Mutating a minibinder against a DjlA N-terminal domain protein

The binder covered a largely helical surface of the co-chaperone DjlA N-terminal domain-containing protein from Phascolarctobacterium succinatutens, where exposed leucines lay among glutamates and small polar side chains. All structures and binding outcomes described here were computed, not measured.

Target sequence: MVNISEIYPNEAERVMFLRGLIRLAKADGVLEPEEVVFFDAAVQGLGVSVTVGAELRQILLDDIFTSPYLEMQFAKPAQGLFFVREAMLLCYADGEYSEEEQLEILSIATELNIPLKKIEEIESWVKAGVVWREAGDQLLEL

Starting binder, 83 residues: MTLMKQLRDNLFAFLEANEDGPPPVRVELIYAYREKVKEYKKRMGLSKDDLNRELTEAELERMREFLKEVGAELQEIVDKRNQ

Here is the predicted structure of the unmutated complex.
Amino acid sequence: MVNISEIYPNEAERVMFLRGLIRLAKADGVLEPEEVVFFDAAVQGLGVSVTVGAELRQILLDDIFTSPYLEMQFAKPAQGLFFVREAMLLCYADGEYSEEEQLEILSIATELNIPLKKIEEIESWVKAGVVWREAGDQLLEL
Amino acid sequence: MTLMKQLRDNLFAFLEANEDGPPPVRVELIYAYREKVKEYKKRMGLSKDDLNRELTEAELERMREFLKEVGAELQEIVDKRNQ
Repeated sequence: MVNISEIYPNEAERVMFLRGLIRLAKADGVLEPEEVVFFDAAVQGLGVSVTVGAELRQILLDDIFTSPYLEMQFAKPAQGLFFVREAMLLCYADGEYSEEEQLEILSIATELNIPLKKIEEIESWVKAGVVWREAGDQLLEL
Repeated sequence: MTLMKQLRDNLFAFLEANEDGPPPVRVELIYAYREKVKEYKKRMGLSKDDLNRELTEAELERMREFLKEVGAELQEIVDKRNQ
């Protein structure tokens, strides 16, 4: 199992992950309070410095932010693939994967030059996981 | 067939047809598609909840006409960027 500290050993990659989360949170033009709470938890969990975290939080809260000026890049292909997989998992975990979120993830993956076939493979794996989890829950007869 | 599945499948088919294009152009196509979908939802009075319900035959036909118009517009972007 890949952990975040191994895939993102430097602060620069952790900052890049957080930039992607900002883009997802603002994808439909409405920032919900629970998305701010999640962002704050991610900043803490990634261990980004207080100063850098505060700067990113200001961007998250900025009413005039647009996605293009938070460009995404990673030094290693696996780092970009990991972001895309985790972004999809987060969106599906909310129980509602909006078209705006799907299009933003697709935009980020395209910026990272991830092949469309790979994007489809990751999405298929995420969707299968949801089905598997639901089937497991049904066995409990809840 | 849901609206969400139709929109996703249509965009993926278009991107696949243009996968050799530069990443910035393909990103432009995604954002243009997103704007057209916003326009359609507003015009038709559709909400987020409508994205996941089954479409009627009449709705599917209107969606097909919309997708043809979007495809032509996206192709125009591709043609201009390839000149």

The binder's first two helices supplied most of the contacts. Every mutation was in the binder, and each mutant was compared with its parent, the best design up to that point.

1. Glu16Asn and Lys48Glu changed a helix 1 residue that lay against target Leu116 and a helix 3 residue salt-bridged to target Asp28. Predicted binding was unchanged. Asn16 only grazed Leu116 and Glu48 had no stable partner, suggesting that neither original contact mattered much.

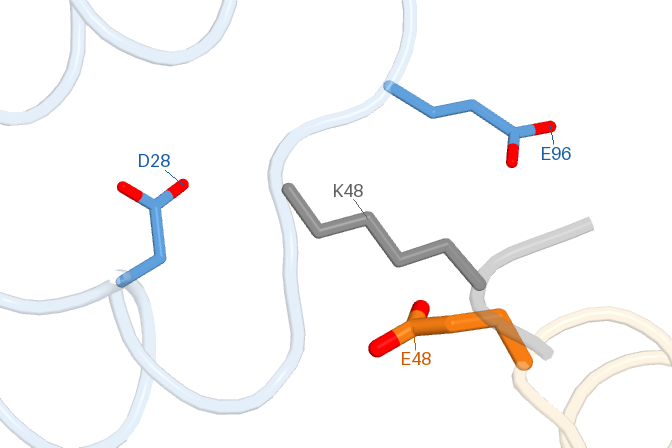
Lys48Glu near target Asp28 and Glu96, with the old side chain gray, the new one orange and target residues blue. The close-ups each come from a single predicted structure, whose polar contacts are dashed; the discussion ignores those that don't recur across predictions.

2. Val27Ala and Arg34Trp both fell in helix 2. The valine had touched target Thr110 and Glu111; the arginine had lain along target Leu103, bonding to Glu104 and the Ala27 backbone. Predicted affinity fell sharply, and the binder could not be reliably placed. Alanine fills less space and tryptophan cannot form a salt bridge, so either could have been responsible.

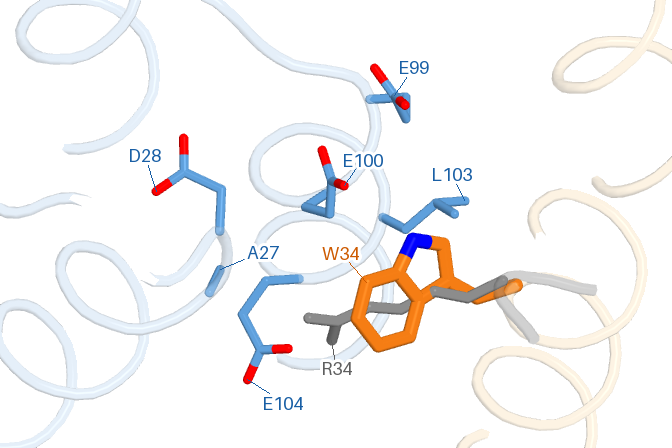
Arg34Trp with target Ala27, Leu103 and Glu104.

3. Arg26Leu removed a helix 2 side chain that rested on target Thr110 and hydrogen-bonded to Asn113, while Leu51Ile altered a helix 3 residue just reaching target Glu99. The pair was predicted to weaken binding. No dependable complex emerged, though leucine's inability to keep the hydrogen bond offered a possible explanation.

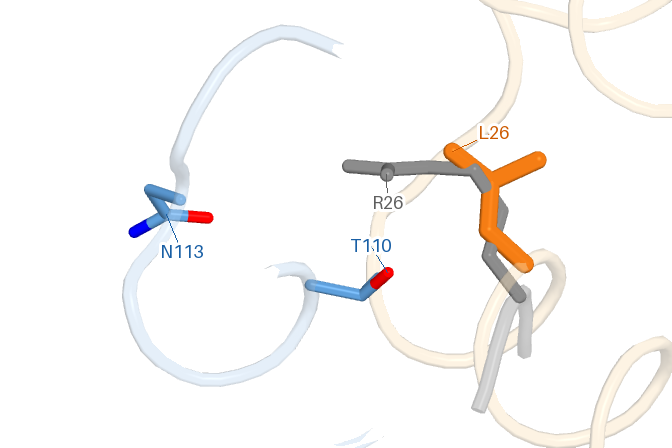
Arg26Leu beside target Thr110 and Asn113.

4. In helix 1, Arg8Gly and Leu11Phe replaced the partners of target Glu123 and Leu106, respectively. This mutant scored far below the parent, with its placement uncertain. Glycine forfeits the salt bridge and can destabilize a helix, while phenylalanine may have crowded Leu106.

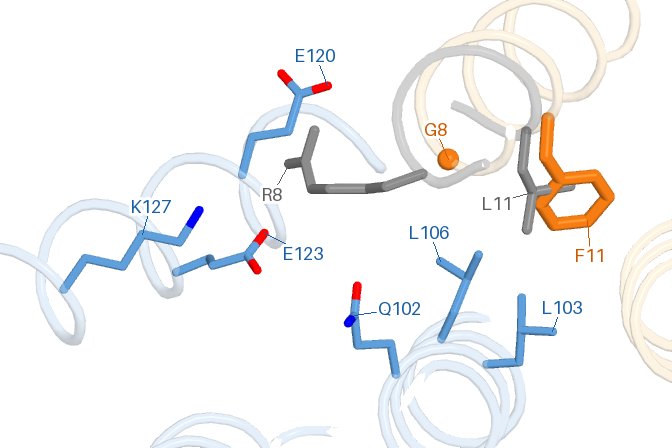
Arg8Gly and Leu11Phe with target Leu106, Glu123 and their neighbors.

5. Pro23Val and Arg26Val changed two helix 2 residues that touched target Asn113, the arginine also meeting Thr110. Predicted binding was reduced. Both valines settled against Thr110 and neither held Asn113, again hinting that this polar contact was useful.

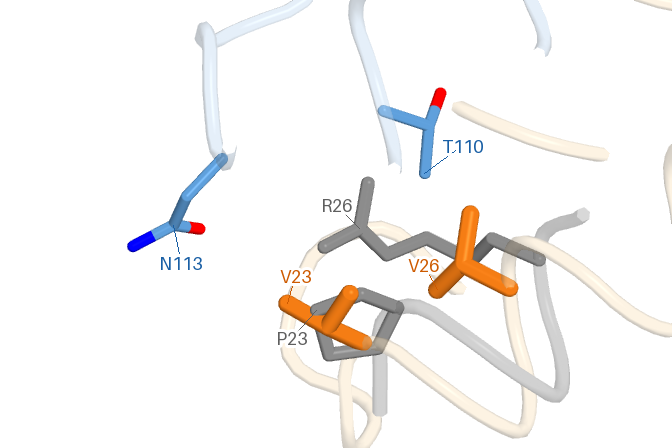
Pro23Val and Arg26Val near target Thr110 and Asn113.

6. Leu51Ile, now alone, reshaped the side chain that skimmed target Glu99. Predicted affinity held steady, although isoleucine sat more fully against the glutamate. That made Arg26Leu the likelier cause of the loss in mutant 3.

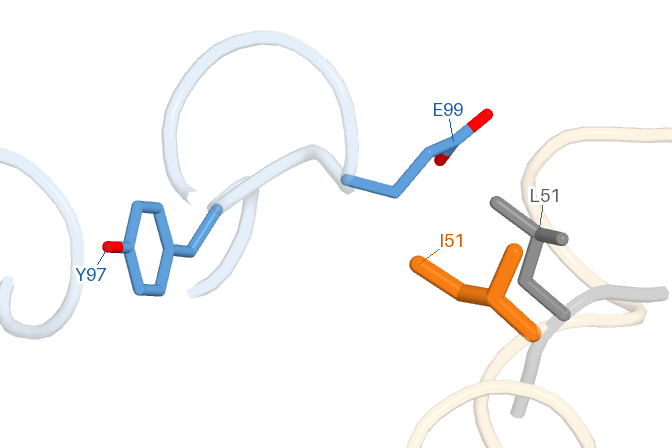
Leu51Ile beside target Tyr97 and Glu99.

7. Phe12Tyr added a hydroxyl to the helix 1 ring covering target Leu106, Leu116 and Glu120, and Val37Leu enlarged a helix 2 residue with no lasting target contact. Together they were predicted to boost binding, and this mutant became the parent. Tyr12 kept the same partners, while Leu37 brushed target Glu99 and Leu103. A more polar ring beside Glu120 or leucine's longer reach might have helped.

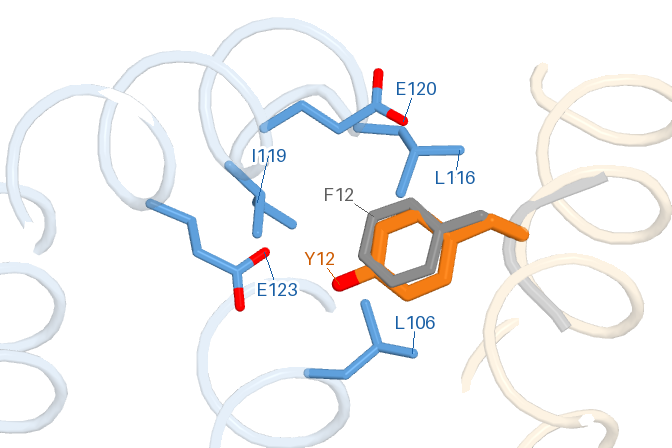
Phe12Tyr among target Leu106, Leu116 and Glu120.

8. Pro23Val returned, this time with Tyr31Arg in the same helix. The proline had touched target Asn113; the tyrosine had contacted target Tyr69 and Ser107 and hydrogen-bonded to target Arg23. Predicted affinity rose substantially, and both mutations were carried forward. Val23 lay against Glu111 and Asn113, whereas Arg31 hardly reached Tyr69. Elsewhere, binder Glu19 gained target Leu116, and Arg26 left Thr110 but kept Asn113. A slight reseating of the binder, or extra positive charge near an acidic surface, may have contributed, but the contacts did not explain so large a gain.

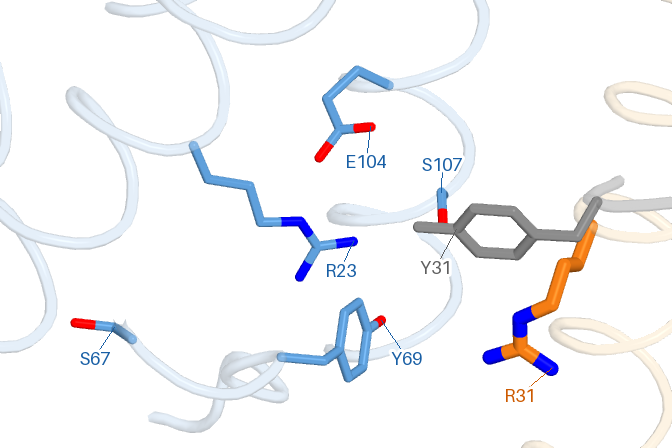
Tyr31Arg with target Arg23, Tyr69 and Ser107.

9. Arg31Ile and Leu37Lys changed residues in light contact with the target, the former at Tyr69 and the latter at Glu99 and Leu103. Predicted binding was greatly reduced. Ile31 leaned on Tyr69 and Lys37 formed salt bridges to Glu99 and Glu100, but binder Lys41 lost those same glutamates and Glu19 lost Leu116. The new lysine may simply have displaced an existing partner, although Ile31 could also have been costly.

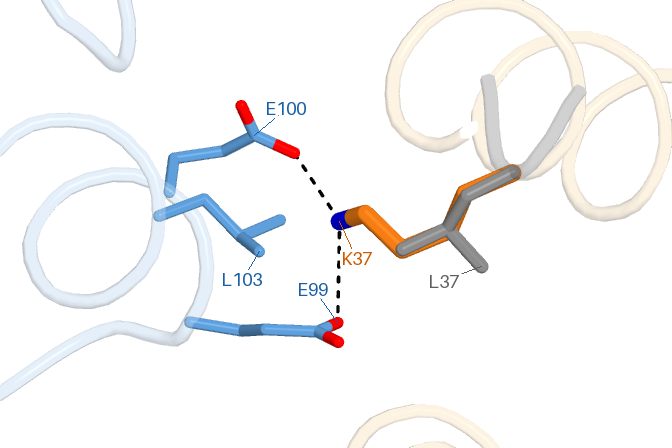
Leu37Lys facing target Glu99, Glu100 and Leu103.

10. Lys48Ser shortened the side chain paired with target Asp28. The mutant scored level with the parent. Ser48 hydrogen-bonded to target Glu99, and binder Asp49 came near the like charge of target Glu96. As in mutant 1, the Asp28 salt bridge appeared dispensable.

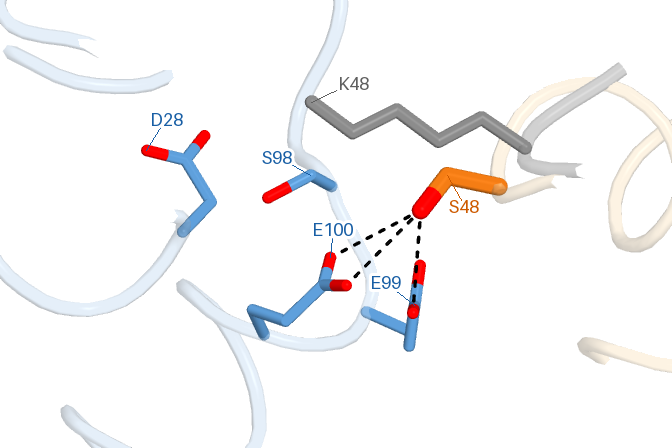
Lys48Ser near target Asp28 and Glu99.

11. Tyr12Lys replaced the ring over target Leu106, Leu116 and Glu120, and Glu19Pro replaced a loop residue that touched Leu116 and hydrogen-bonded to its backbone. The combination was predicted to diminish binding severely, leaving no trustworthy model of the complex. Lysine would cover the leucines poorly, and proline would drop the hydrogen bond and constrain the loop.

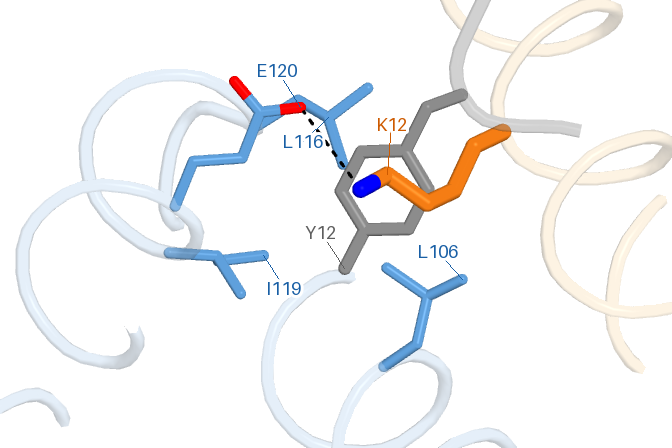
Tyr12Lys with target Leu106, Leu116 and Glu120.

12. Glu19Arg and Arg26Tyr altered the hydrogen-bond partners of the target's Leu116 backbone and Asn113, respectively. Predicted affinity dropped steeply, and the binding geometry was uncertain. Arginine cannot accept a hydrogen bond as glutamate does, and a rigid tyrosine might not have suited Asn113.

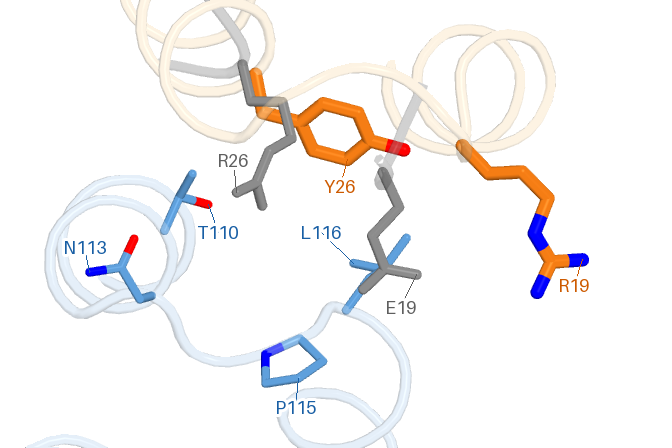
Glu19Arg and Arg26Tyr near target Asn113 and Leu116.

13. Glu16Phe changed a residue at the edge of target Leu116, and Val23Thr put a hydroxyl on one lying against target Glu111 and Asn113. The mutant scored below the parent. Phe16 covered Leu116 and Glu120, while Thr23 hydrogen-bonded to Asn113 but left Glu111. Binder Arg26 regained Thr110, and Arg34 took target Glu100 from Lys41. The added contacts perhaps failed to repay this rearrangement or the lost nonpolar packing at position 23.

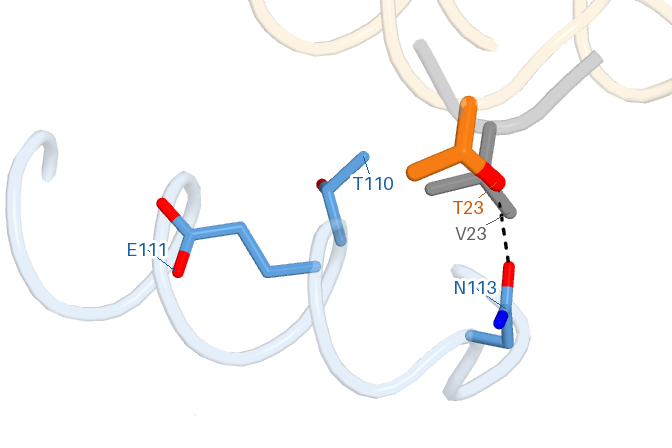
Val23Thr beside target Thr110, Glu111 and Asn113.

14. Arg8His replaced the salt-bridge partner of target Glu123. Predicted binding was essentially the same, even though histidine only brushed target Gln102 and Glu123. The lost salt bridge therefore seemed an unlikely explanation for mutant 4, leaving glycine's flexibility or the bulk of Phe11.

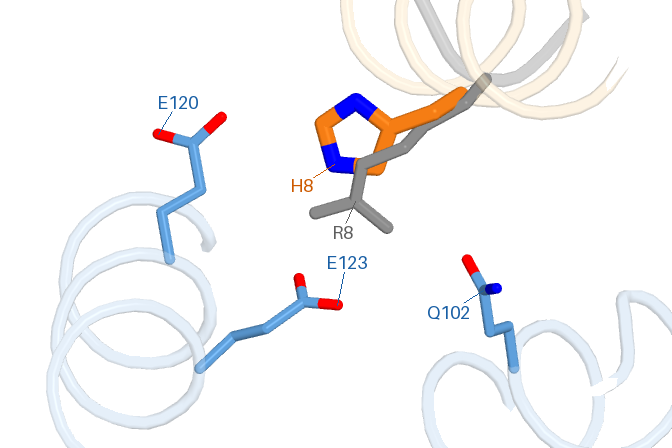
Arg8His with target Gln102, Glu120 and Glu123.

15. Glu19Asp shortened the loop's link to target Leu116, and Ile30Arg changed a helix 2 residue seated on target Leu106, Ser107 and Thr110. They were predicted to weaken binding drastically, and no convincing arrangement was found. Arginine probably brought charge into a snug, largely nonpolar site, though aspartate may also have fallen short of the backbone.

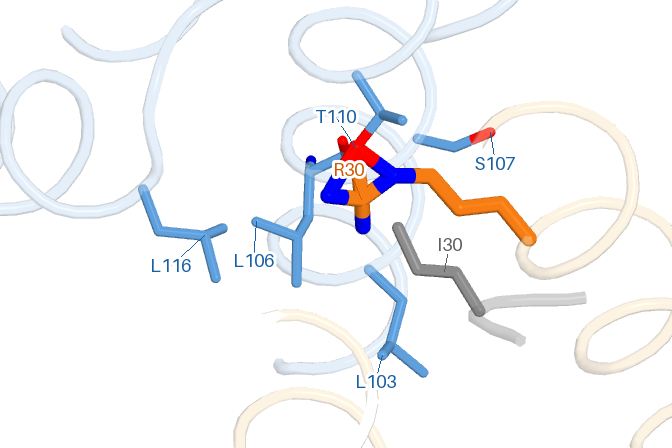
Ile30Arg against target Leu106, Ser107 and Thr110.

16. Met4Trp enlarged a helix 1 residue touching target Glu99 and Gln102. Predicted binding was improved, and the mutation was kept. Tryptophan retained both partners, reached Leu103 and hydrogen-bonded to Gln102, as binder Arg8 now also did. The indole probably suited this spot by offering both a broad nonpolar face and a hydrogen-bond donor.

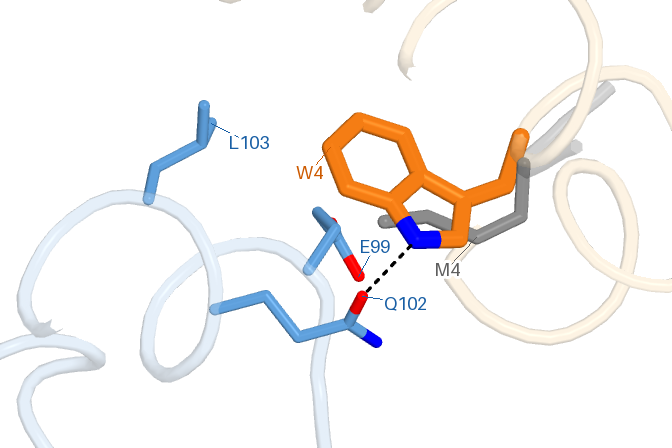
Met4Trp with target Glu99, Gln102 and Leu103.

The best design was mutant 16, carrying Met4Trp, Phe12Tyr, Pro23Val, Tyr31Arg and Val37Leu. Its interface was modelled with confidence, and its predicted binding was far stronger than that of the start.

Final binder: MTLWKQLRDNLYAFLEANEDGPVPVRVELIRAYREKLKEYKKRMGLSKDDLNRELTEAELERMREFLKEVGAELQEIVDKRNQ

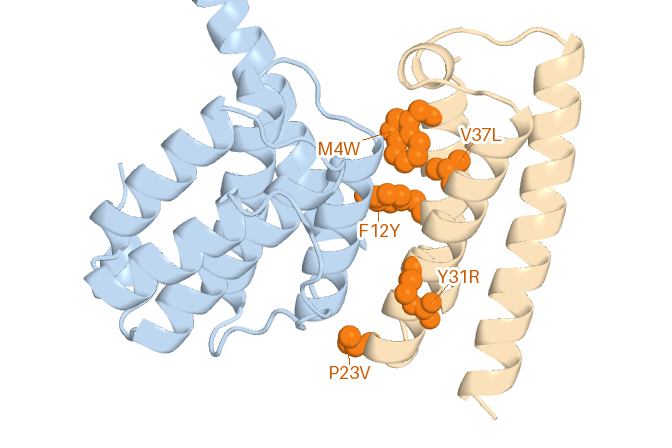
The final complex, with the target pale blue, the binder pale orange and side chains differing from the start as orange spheres.

The predictions favored a binder that covered target Leu106, Leu116 and Thr110 with nonpolar side chains: Leu11, Leu15, Val27, Ile30 and an aromatic ring at 12. Around this core, they favored Trp4 against target Gln102 and Leu103, binder Glu19 and Arg26 hydrogen-bonding to the Leu116 backbone and Asn113, and binder Arg34 and Lys41 facing target Glu104, Glu99 and Glu100. Val23 with Arg31, and Tyr12 with Leu37, helped as pairs, whereas positions 48 and 51 tolerated the changes tried and position 8 accepted histidine. The predictions argued against charge at 12 or 30, replacing Glu19 or Arg26, and a lysine at 37 competing with Lys41, although each of these warnings came from double mutants.